# Minibinder variants on the TOMM precursor leader peptide-binding protein

Target, TOMM precursor leader peptide-binding protein from Nonomuraea (possibly one domain of it): MIMRPPDLIVTVGAFGAAAARLLSGPATRLADAPPAGREIDLPPATATVVLAASVPAPAVELELSRAAHLRDFAFLPVVLDHPRLRVGPVSRAGSRGCSTCYRNRVRQHAANVSAQEAVEEHHRRHPEVADRGYLAHWPALAAALAALAAQADPADTTRVRHLDLLSNTPLVSRLVPVHGCAVCAPEAAEAPQLRSIVRLRGVVEELETE

Starting design, a 66-residue minibinder: MSDEERIREIFKAAFRSLFKLYKAAGLTKEEARSEVYPYYIRFAQISGDYELLDPIYEEVEREFFS

This is the structural model for those sequences.
């Protein structure tokens, strides 16, 4: 299956704009990421959205990922997050492993969550940081990783593709979906305790009838 | 341009950018190929589609050595 160009690419900074130009087709709309608190216009026929970001933009990424689950479009983040270029996870309705899951797993394993939050707040207050330079080969590699993600099995949304910018090494990891994620598993979040009780009762009942 | 041609151009741009990087760093053509070839292999492994990537990489490699 051949990837079609995205309908919309939301951009943050100069690297994001350069990657977006490589991913665009004739009908692709480009839009700068809006300031905090403003919404992105998503026409009803929108099928594929990419975020191409020069720095982490968790507010925009989480919003687009959530929208993808609610409105059933495919969302792919392409994020320059030193020392790695990250592509994925893909968000879409009915799938597991979204940007909220990714952020929770990153925070779960972070050595210093407070420092990470301070950097994120700094980027929010100083959007000009996203206009800093990037190496000339990064946008084309980002586009290639995005093309690999788009050609993958649509059901395989948990793969996260990286380029390690220090070693120039492409790699793939799998995101473990968060149990009860409010975005990609809302039924489990609403009644996780009830589901556990039902399974335990089934096991106990089987043992008692032996 | 067809969607298939767009995908080919994306990968060509990636390999061309890598060759340009290593040439600018002062590597010989053979040394640059030794640094770029692992990217091609890794992209093919990740996609599972050597039939797509083999002719793309070969074209760019040929172009670089011409």

Every structure and every binding outcome on this page is computed by a model; nothing here is measured. Whether any of these designs really binds is unknown.

## The site

The target offers a mostly greasy surface. Its centre is a helix rich in small residues, running from H137 through A140, L141, A143, A144 and A147 to L148. On one side lies the N-terminal loop, I2 to P5, with L23 and S24 close by. On the other are strand residues N168, P170 and V172.

The starting binder covers this with two helices. Helix 1 lies along the alanine-rich helix: D3, R6 and I7 sit by the N-terminal loop, I10, F11 and A14 over the alanines, and S17, L18 and L21 towards L141 and H137. Helix 2 brings Y39, R42, F43 and I46 to L141, L148 and the strand. Each variant below is compared with the current lead, which at first is this design.

## Helix 1 over the alanines and H137

The first variant is F11Y. In the lead, binder F11 sits mid-helix and packs against target A144, A147 and L148. Computed binding drops sharply, and the lead stays. The model settles on no reliable placement for Y11, so its contacts can't be read. A likely reason is that tyrosine brings a polar hydroxyl to a wholly nonpolar patch.

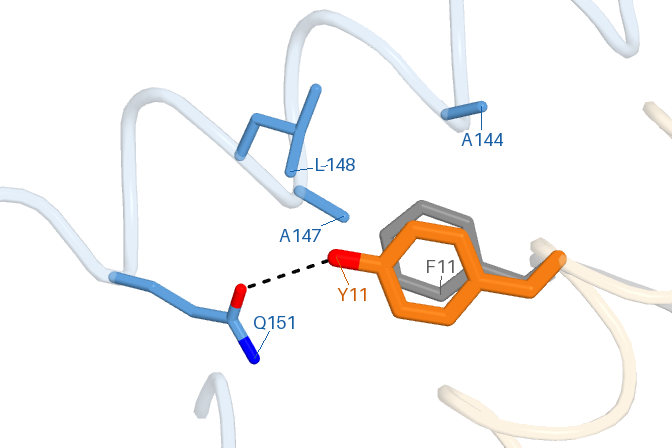
Close-up of F11Y near target A144, A147 and L148, with the old side chain gray, the new one orange and the target's residues blue. These views use one predicted model apiece and draw its polar contacts as dashes; the description keeps to bonds found in a majority of the models.

L21F changes the far end of helix 1, where L21 rests on target H137. Computed binding barely moves, so the mutation is not carried forward. F21 keeps H137 and adds L135, while I7 and I10 both reach A147 and L18 reaches H137. These extra contacts bring no predicted gain, and the model doesn't show why.

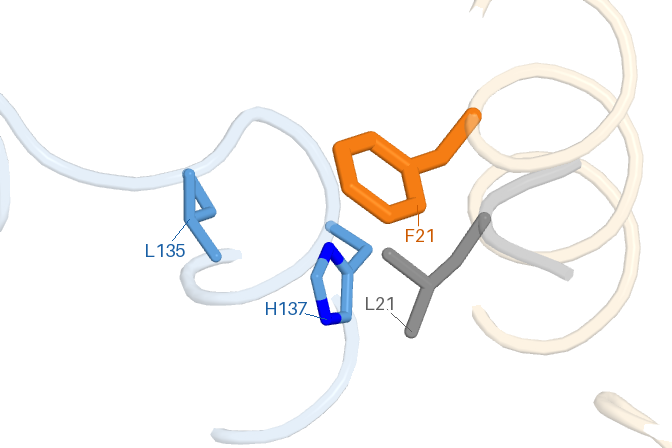
Close-up of L21F beside target L135 and H137.

## Both helices, from the alanines to the P170 strand

The next variant is I10F/R42Y/F43W. I10 packs on target A143 and A144. R42 packs on P170 and its side chain hydrogen-bonds to that residue's backbone, while F43 fills the space between L141, A144, L148 and P170. Computed binding falls a long way, and the lead is unchanged. No dependable pose emerges. All three new side chains are aromatic, and the added bulk at positions 10 and 43 may be hard to fit, but the mutations can't be told apart.

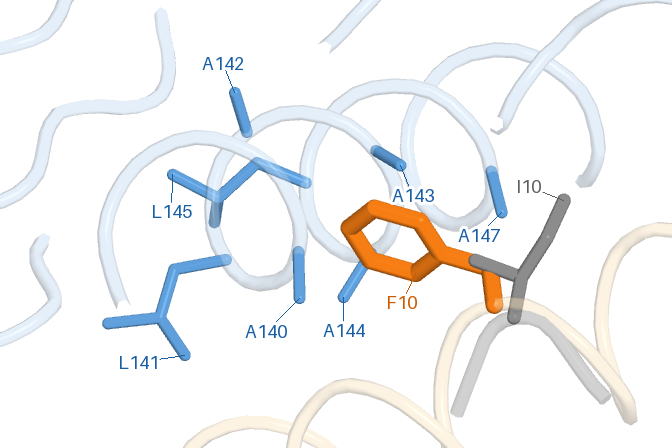
Close-up of I10F from the triple variant, laid onto the earlier design's pose, near target A143 and A144.

E4D/Y39A/R42F follows. E4 makes only slight contact with target I2. Y39 packs on L141, N168 and P170, with a side-chain hydrogen bond to the backbone of N168, and R42 holds P170 as before. Computed binding goes down, and none of the three is kept. The new contacts are not predicted with confidence. Alanine is much smaller than tyrosine, so lost coverage at position 39 may contribute, though no single mutation can be blamed.

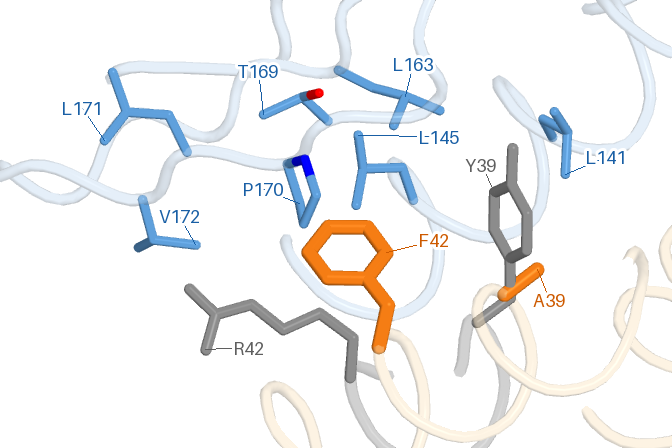
Close-up of Y39A and R42F near target L141, P170 and V172.

I7M/Y39M/R42F places two methionines and a phenylalanine. I7 starts out touching only target M3; Y39 and R42 have the strand contacts just described. This time computed binding goes up, and all three mutations carry forward into a new lead. M7 now covers I2, M3 and A147, M39 packs on N168 and P170, and F42 spans L145, P170 and V172. Elsewhere, I10 gains L22 and Y22 gains a hydrogen bond to N168, while F11 loses A147, F43 loses L141 and I46 loses V172. Larger nonpolar contact probably helps overall, but the share of each mutation is unknown.

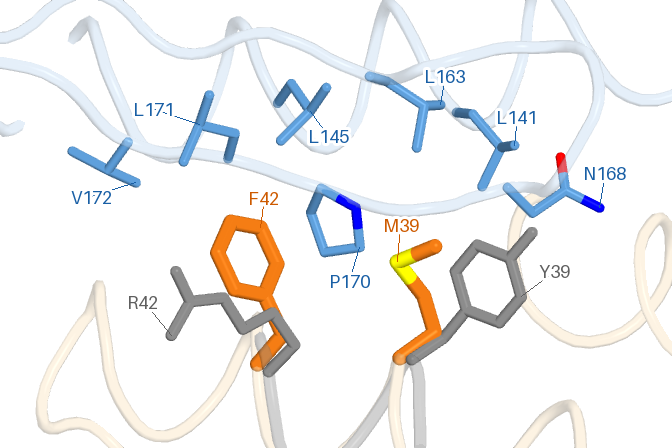
Close-up of Y39M and R42F beside target L145, N168, P170 and V172.

## The A144 and L148 patch

F43L trims a helix 2 side chain that, in the current lead, packs on target A144 and L148. Computed binding stays about level, and F43 is retained. L43 keeps L148 but gives up A144, and F42 loses L145. Against that, M39 picks up L141 and S47 touches L148. These gains may offset the smaller side chain.

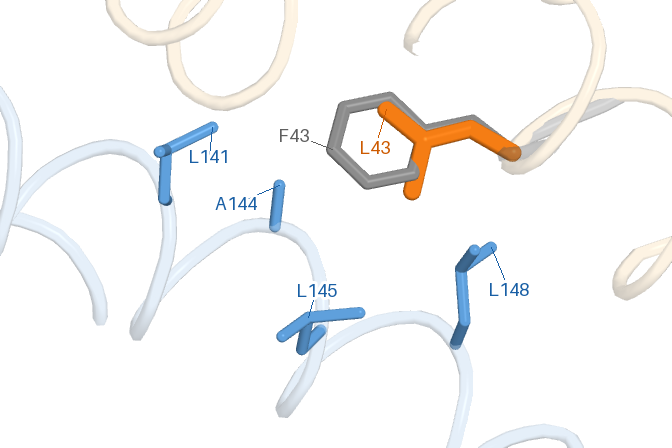
Close-up of F43L near target A144, L145 and L148.

F11W returns to the middle of helix 1, where F11 now packs on target A144 and L148. Computed binding plunges, and F11 remains in the lead. The model finds no trustworthy arrangement for W11. Tryptophan is nonpolar enough for this patch but larger than phenylalanine, so lack of room is a plausible cause.

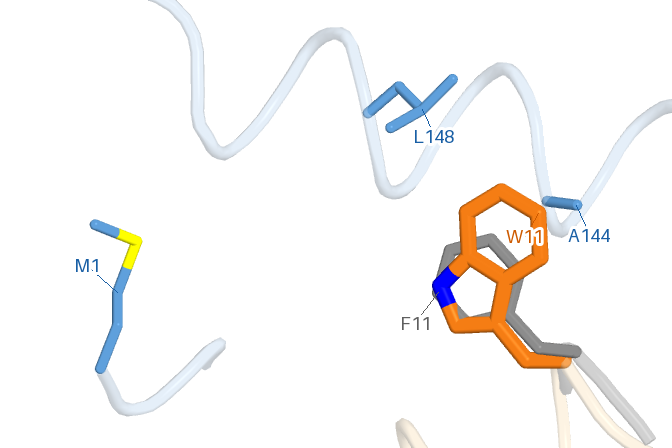
Close-up of F11W near target M1, A144 and L148.

## Helix 1 from the N-terminal loop to A140

R6E reverses a charge near the start of helix 1. The R6 side chain hydrogen-bonds to the backbone of target M3 and L23 and packs on P5. Computed binding collapses, and R6 stays. With no reliable pose, E6 has no contacts to report. Glutamate is shorter and oppositely charged, so it probably can't replace arginine's contacts here.

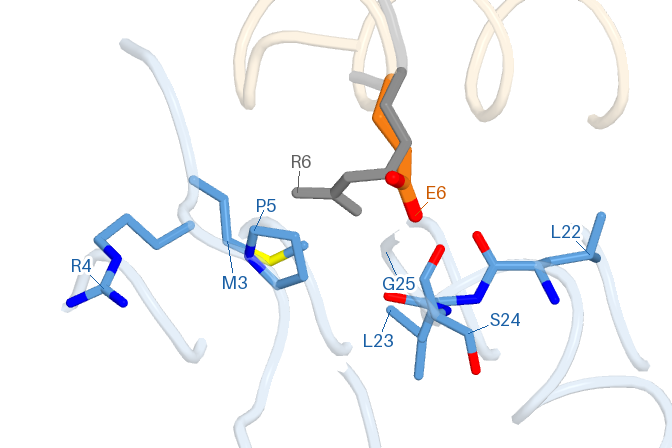
Close-up of R6E, laid onto the earlier design's pose, near target M3, P5 and L23.

A14S is a small change at the middle of helix 1, where A14 packs on target A140. Computed binding goes down, and alanine is kept. S14 still packs on A140, so the contacts alone don't account for the loss. One possibility is the cost of placing a polar hydroxyl against a small nonpolar residue.

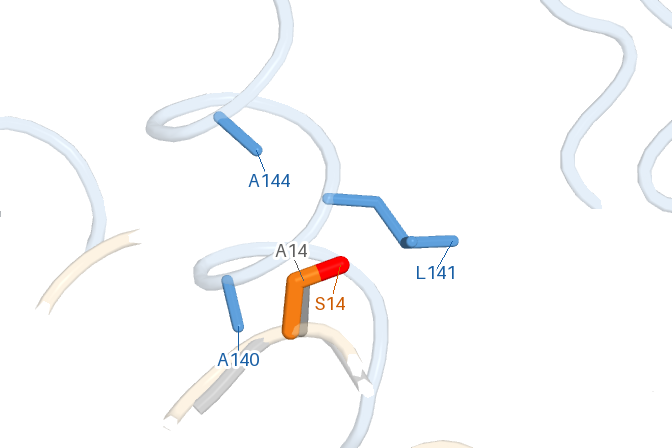
Close-up of A14S beside target A140.

I10M swaps a branched side chain for a longer, flexible one. I10 packs on target L22, A143 and A144. Computed binding goes down, and the lead keeps I10. M10 holds both alanines, trades L22 for L23 and adds A147. Broader contact does not help here, and the contacts don't explain why.

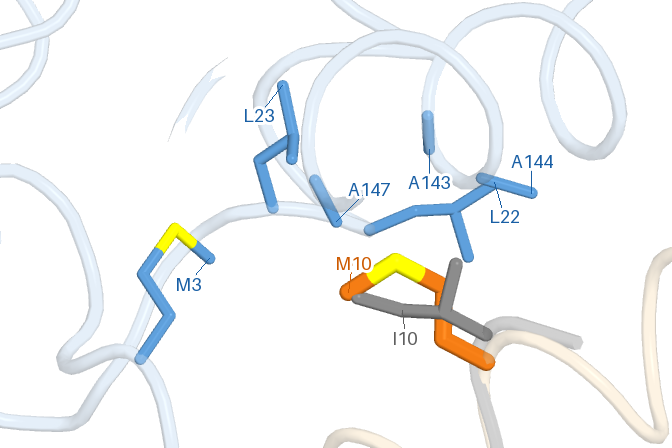
Close-up of I10M near target L22, L23, A143, A144 and A147.

## Helix 2 from L148 to the R159 and R161 strand

M7V/F43I/S47I puts a branched side chain at three positions. M7 reaches target I2, M3 and A147, F43 packs on A144 and L148, and S47 only grazes L148. Computed binding falls steeply, and nothing is carried forward. The model has no confidence in where the new side chains go. Valine and isoleucine are smaller than the residues they replace at positions 7 and 43, so lost coverage is possible, but the effects remain tangled together.

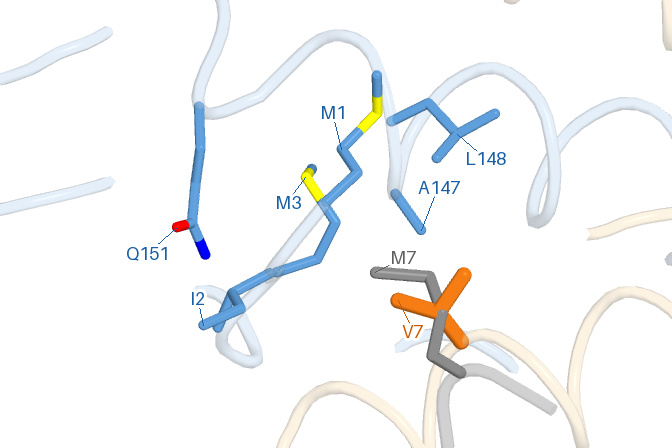
Close-up of M7V near target I2, M3, A147 and Q151.

I46E puts a negative charge where I46, on helix 2, packs on target L148. Computed binding climbs sharply, and E46 joins the lead. The new side chain still packs on L148, also touches V172, and forms salt bridges with R159 and R161. I10 loses L22 along the way. The likely gain is charge pairing: glutamate meets two arginines that isoleucine could not engage in this way.

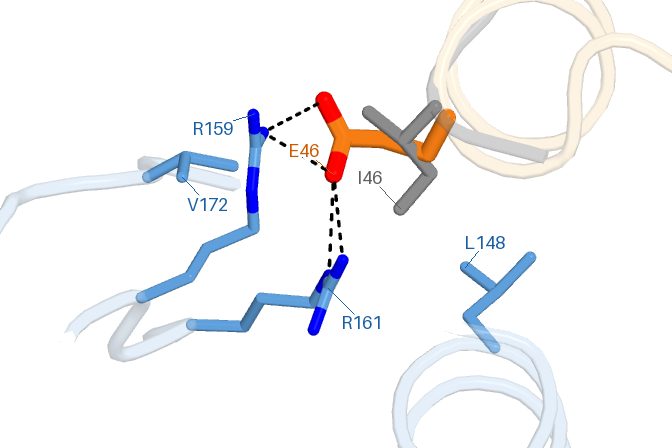
Close-up of I46E beside target L148, R159, R161 and V172.

I10R/L18M/F43V touches both helices. I10 packs on target A143 and A144, L18 on L141, and F43 on A144 and L148. Computed binding drops heavily, and the lead stands. No placement is confident. A charged arginine over the alanines looks unfavourable, and valine is much smaller than phenylalanine, but the variant doesn't separate these effects from L18M.

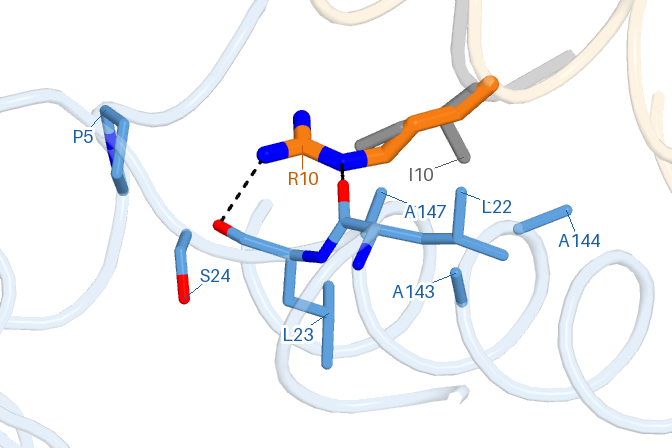
Close-up of I10R near target L22, L23, A143 and A144.

## The H137 end and the N-terminal loop

S17A removes a hydroxyl from a helix 1 residue that packs on target H137. Computed binding is essentially unchanged, and S17 is retained. A17 makes the same contact, which suggests that the hydroxyl adds little.

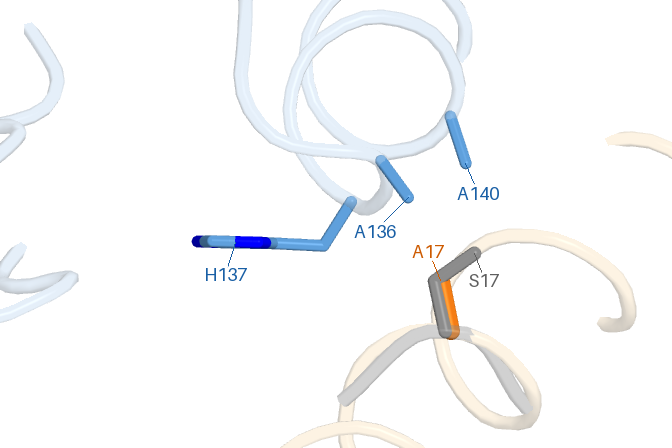
Close-up of S17A near target A136, H137 and A140.

L21Y places another aromatic ring at the end of helix 1, where L21 packs on target H137. Computed binding goes up, and Y21 is carried forward. It still packs on H137, while M39 gains L141. Tyrosine combines a ring with a polar group, which may suit histidine better than leucine does, but the contacts at this position hardly change and leave the gain largely unexplained.

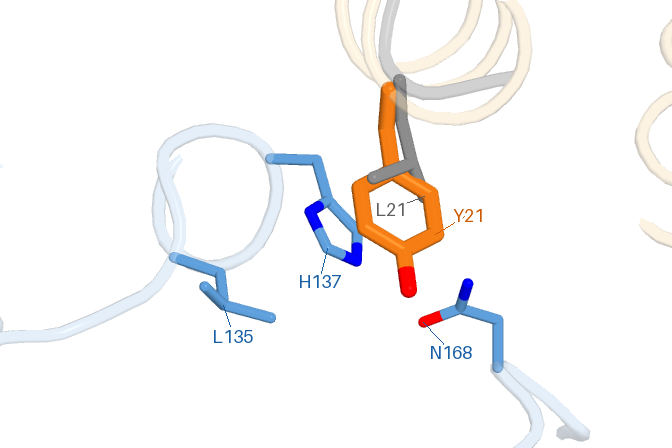
Close-up of L21Y near target L135, H137 and N168.

E4L replaces a charged residue near the start of helix 1 that packs on target I2. Computed binding holds steady, and E4 stays. L4 finds no lasting contact with the target, and M7 lets go of A147. Evidently the contact from E4 matters little to the prediction.

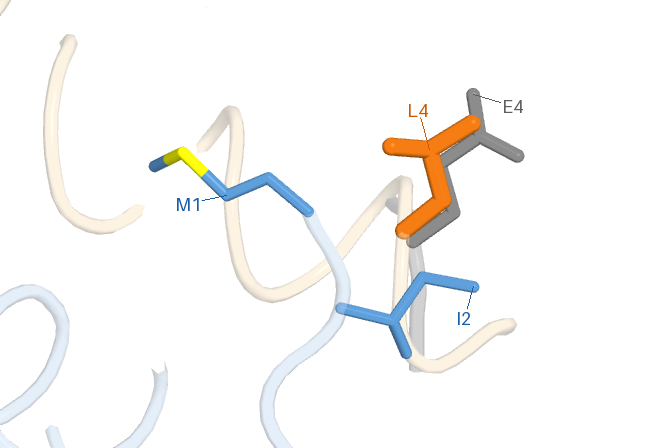
Close-up of E4L near target M1 and I2.

## L18, S17 and E46

L18T shortens a helix 1 side chain that packs on target H137, L141 and N168. Computed binding goes down, and L18 is kept. T18 holds only H137. Around it, R6 swaps its hydrogen bonds to the backbone of M3 and L23 for one to S24, M39 loses P170, A14 gains L141 and Y21 gains L135. Threonine is smaller and more polar, which probably weakens the greasy contact.

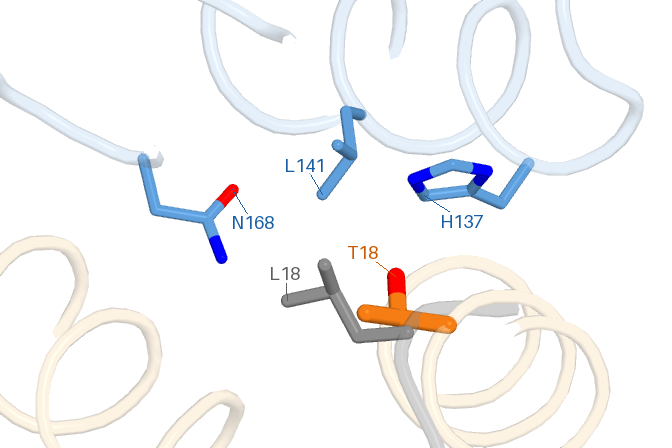
Close-up of L18T near target H137, L141 and N168.

S17D/L18Y/E46K changes both helices. S17 packs on target H137, L18 covers H137, L141 and N168, and E46 packs on L148 and V172 while pairing with R159 and R161. Computed binding sinks far below the lead, which remains as it was. No firm pose is available. Lysine carries the same charge as the two arginines, so repulsion is a reasonable suspicion, though the other mutations may matter too.

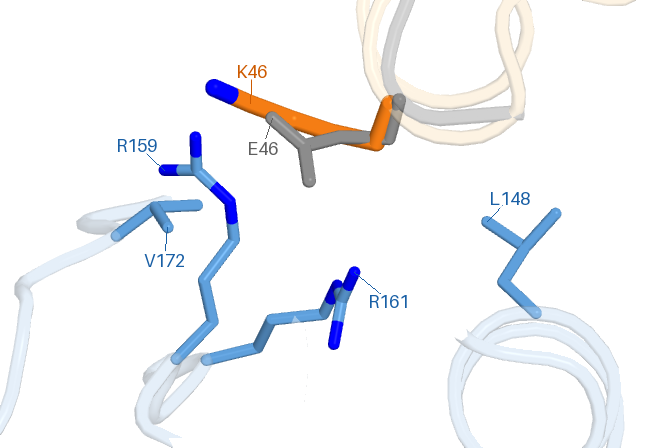
Close-up of E46K near target L148, R159, R161 and V172.

## The resulting design

The overall best is the starting design with I7M/L21Y/Y39M/R42F/I46E. Its computed binding is far above the start's, and its interface is predicted with confidence.

Final design: MSDEERMREIFKAAFRSLFKYYKAAGLTKEEARSEVYPMYIFFAQESGDYELLDPIYEEVEREFFS

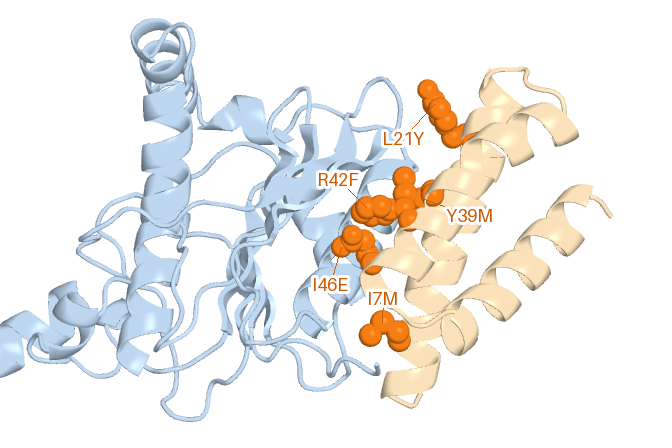
The whole final complex, with the target pale blue, the binder pale orange and the side chains that differ from the start shown as orange spheres.

## What this target wants from a binder

The predictions favor a nonpolar, closely sized helix 1 over the alanines. Position 11 wants phenylalanine: tyrosine and tryptophan both do far worse. Position 10 favors isoleucine over methionine, position 14 alanine over serine, and position 18 leucine over threonine. Other changes at 10 and 18 appear only in poorly ranked combinations.

At the N-terminal loop, arginine at position 6 appears important, and reversing its charge is best avoided. Methionine at 7 belongs to a successful combination, but its own effect is untested. Positions 4 and 17 tolerate the single changes tried. At 21, tyrosine is favored, while phenylalanine merely matched leucine in an earlier lead.

On helix 2, glutamate at 46 has the clearest case: it faces R159 and R161, and a positive charge there is a poor bet. Methionine at 39 and phenylalanine at 42 work together with M7 against the strand, yet F42 also appears in a losing combination, so its partners matter. Position 43 accepts phenylalanine or leucine; tryptophan, isoleucine and valine appear only in combinations that fall sharply, so their own effects remain uncertain.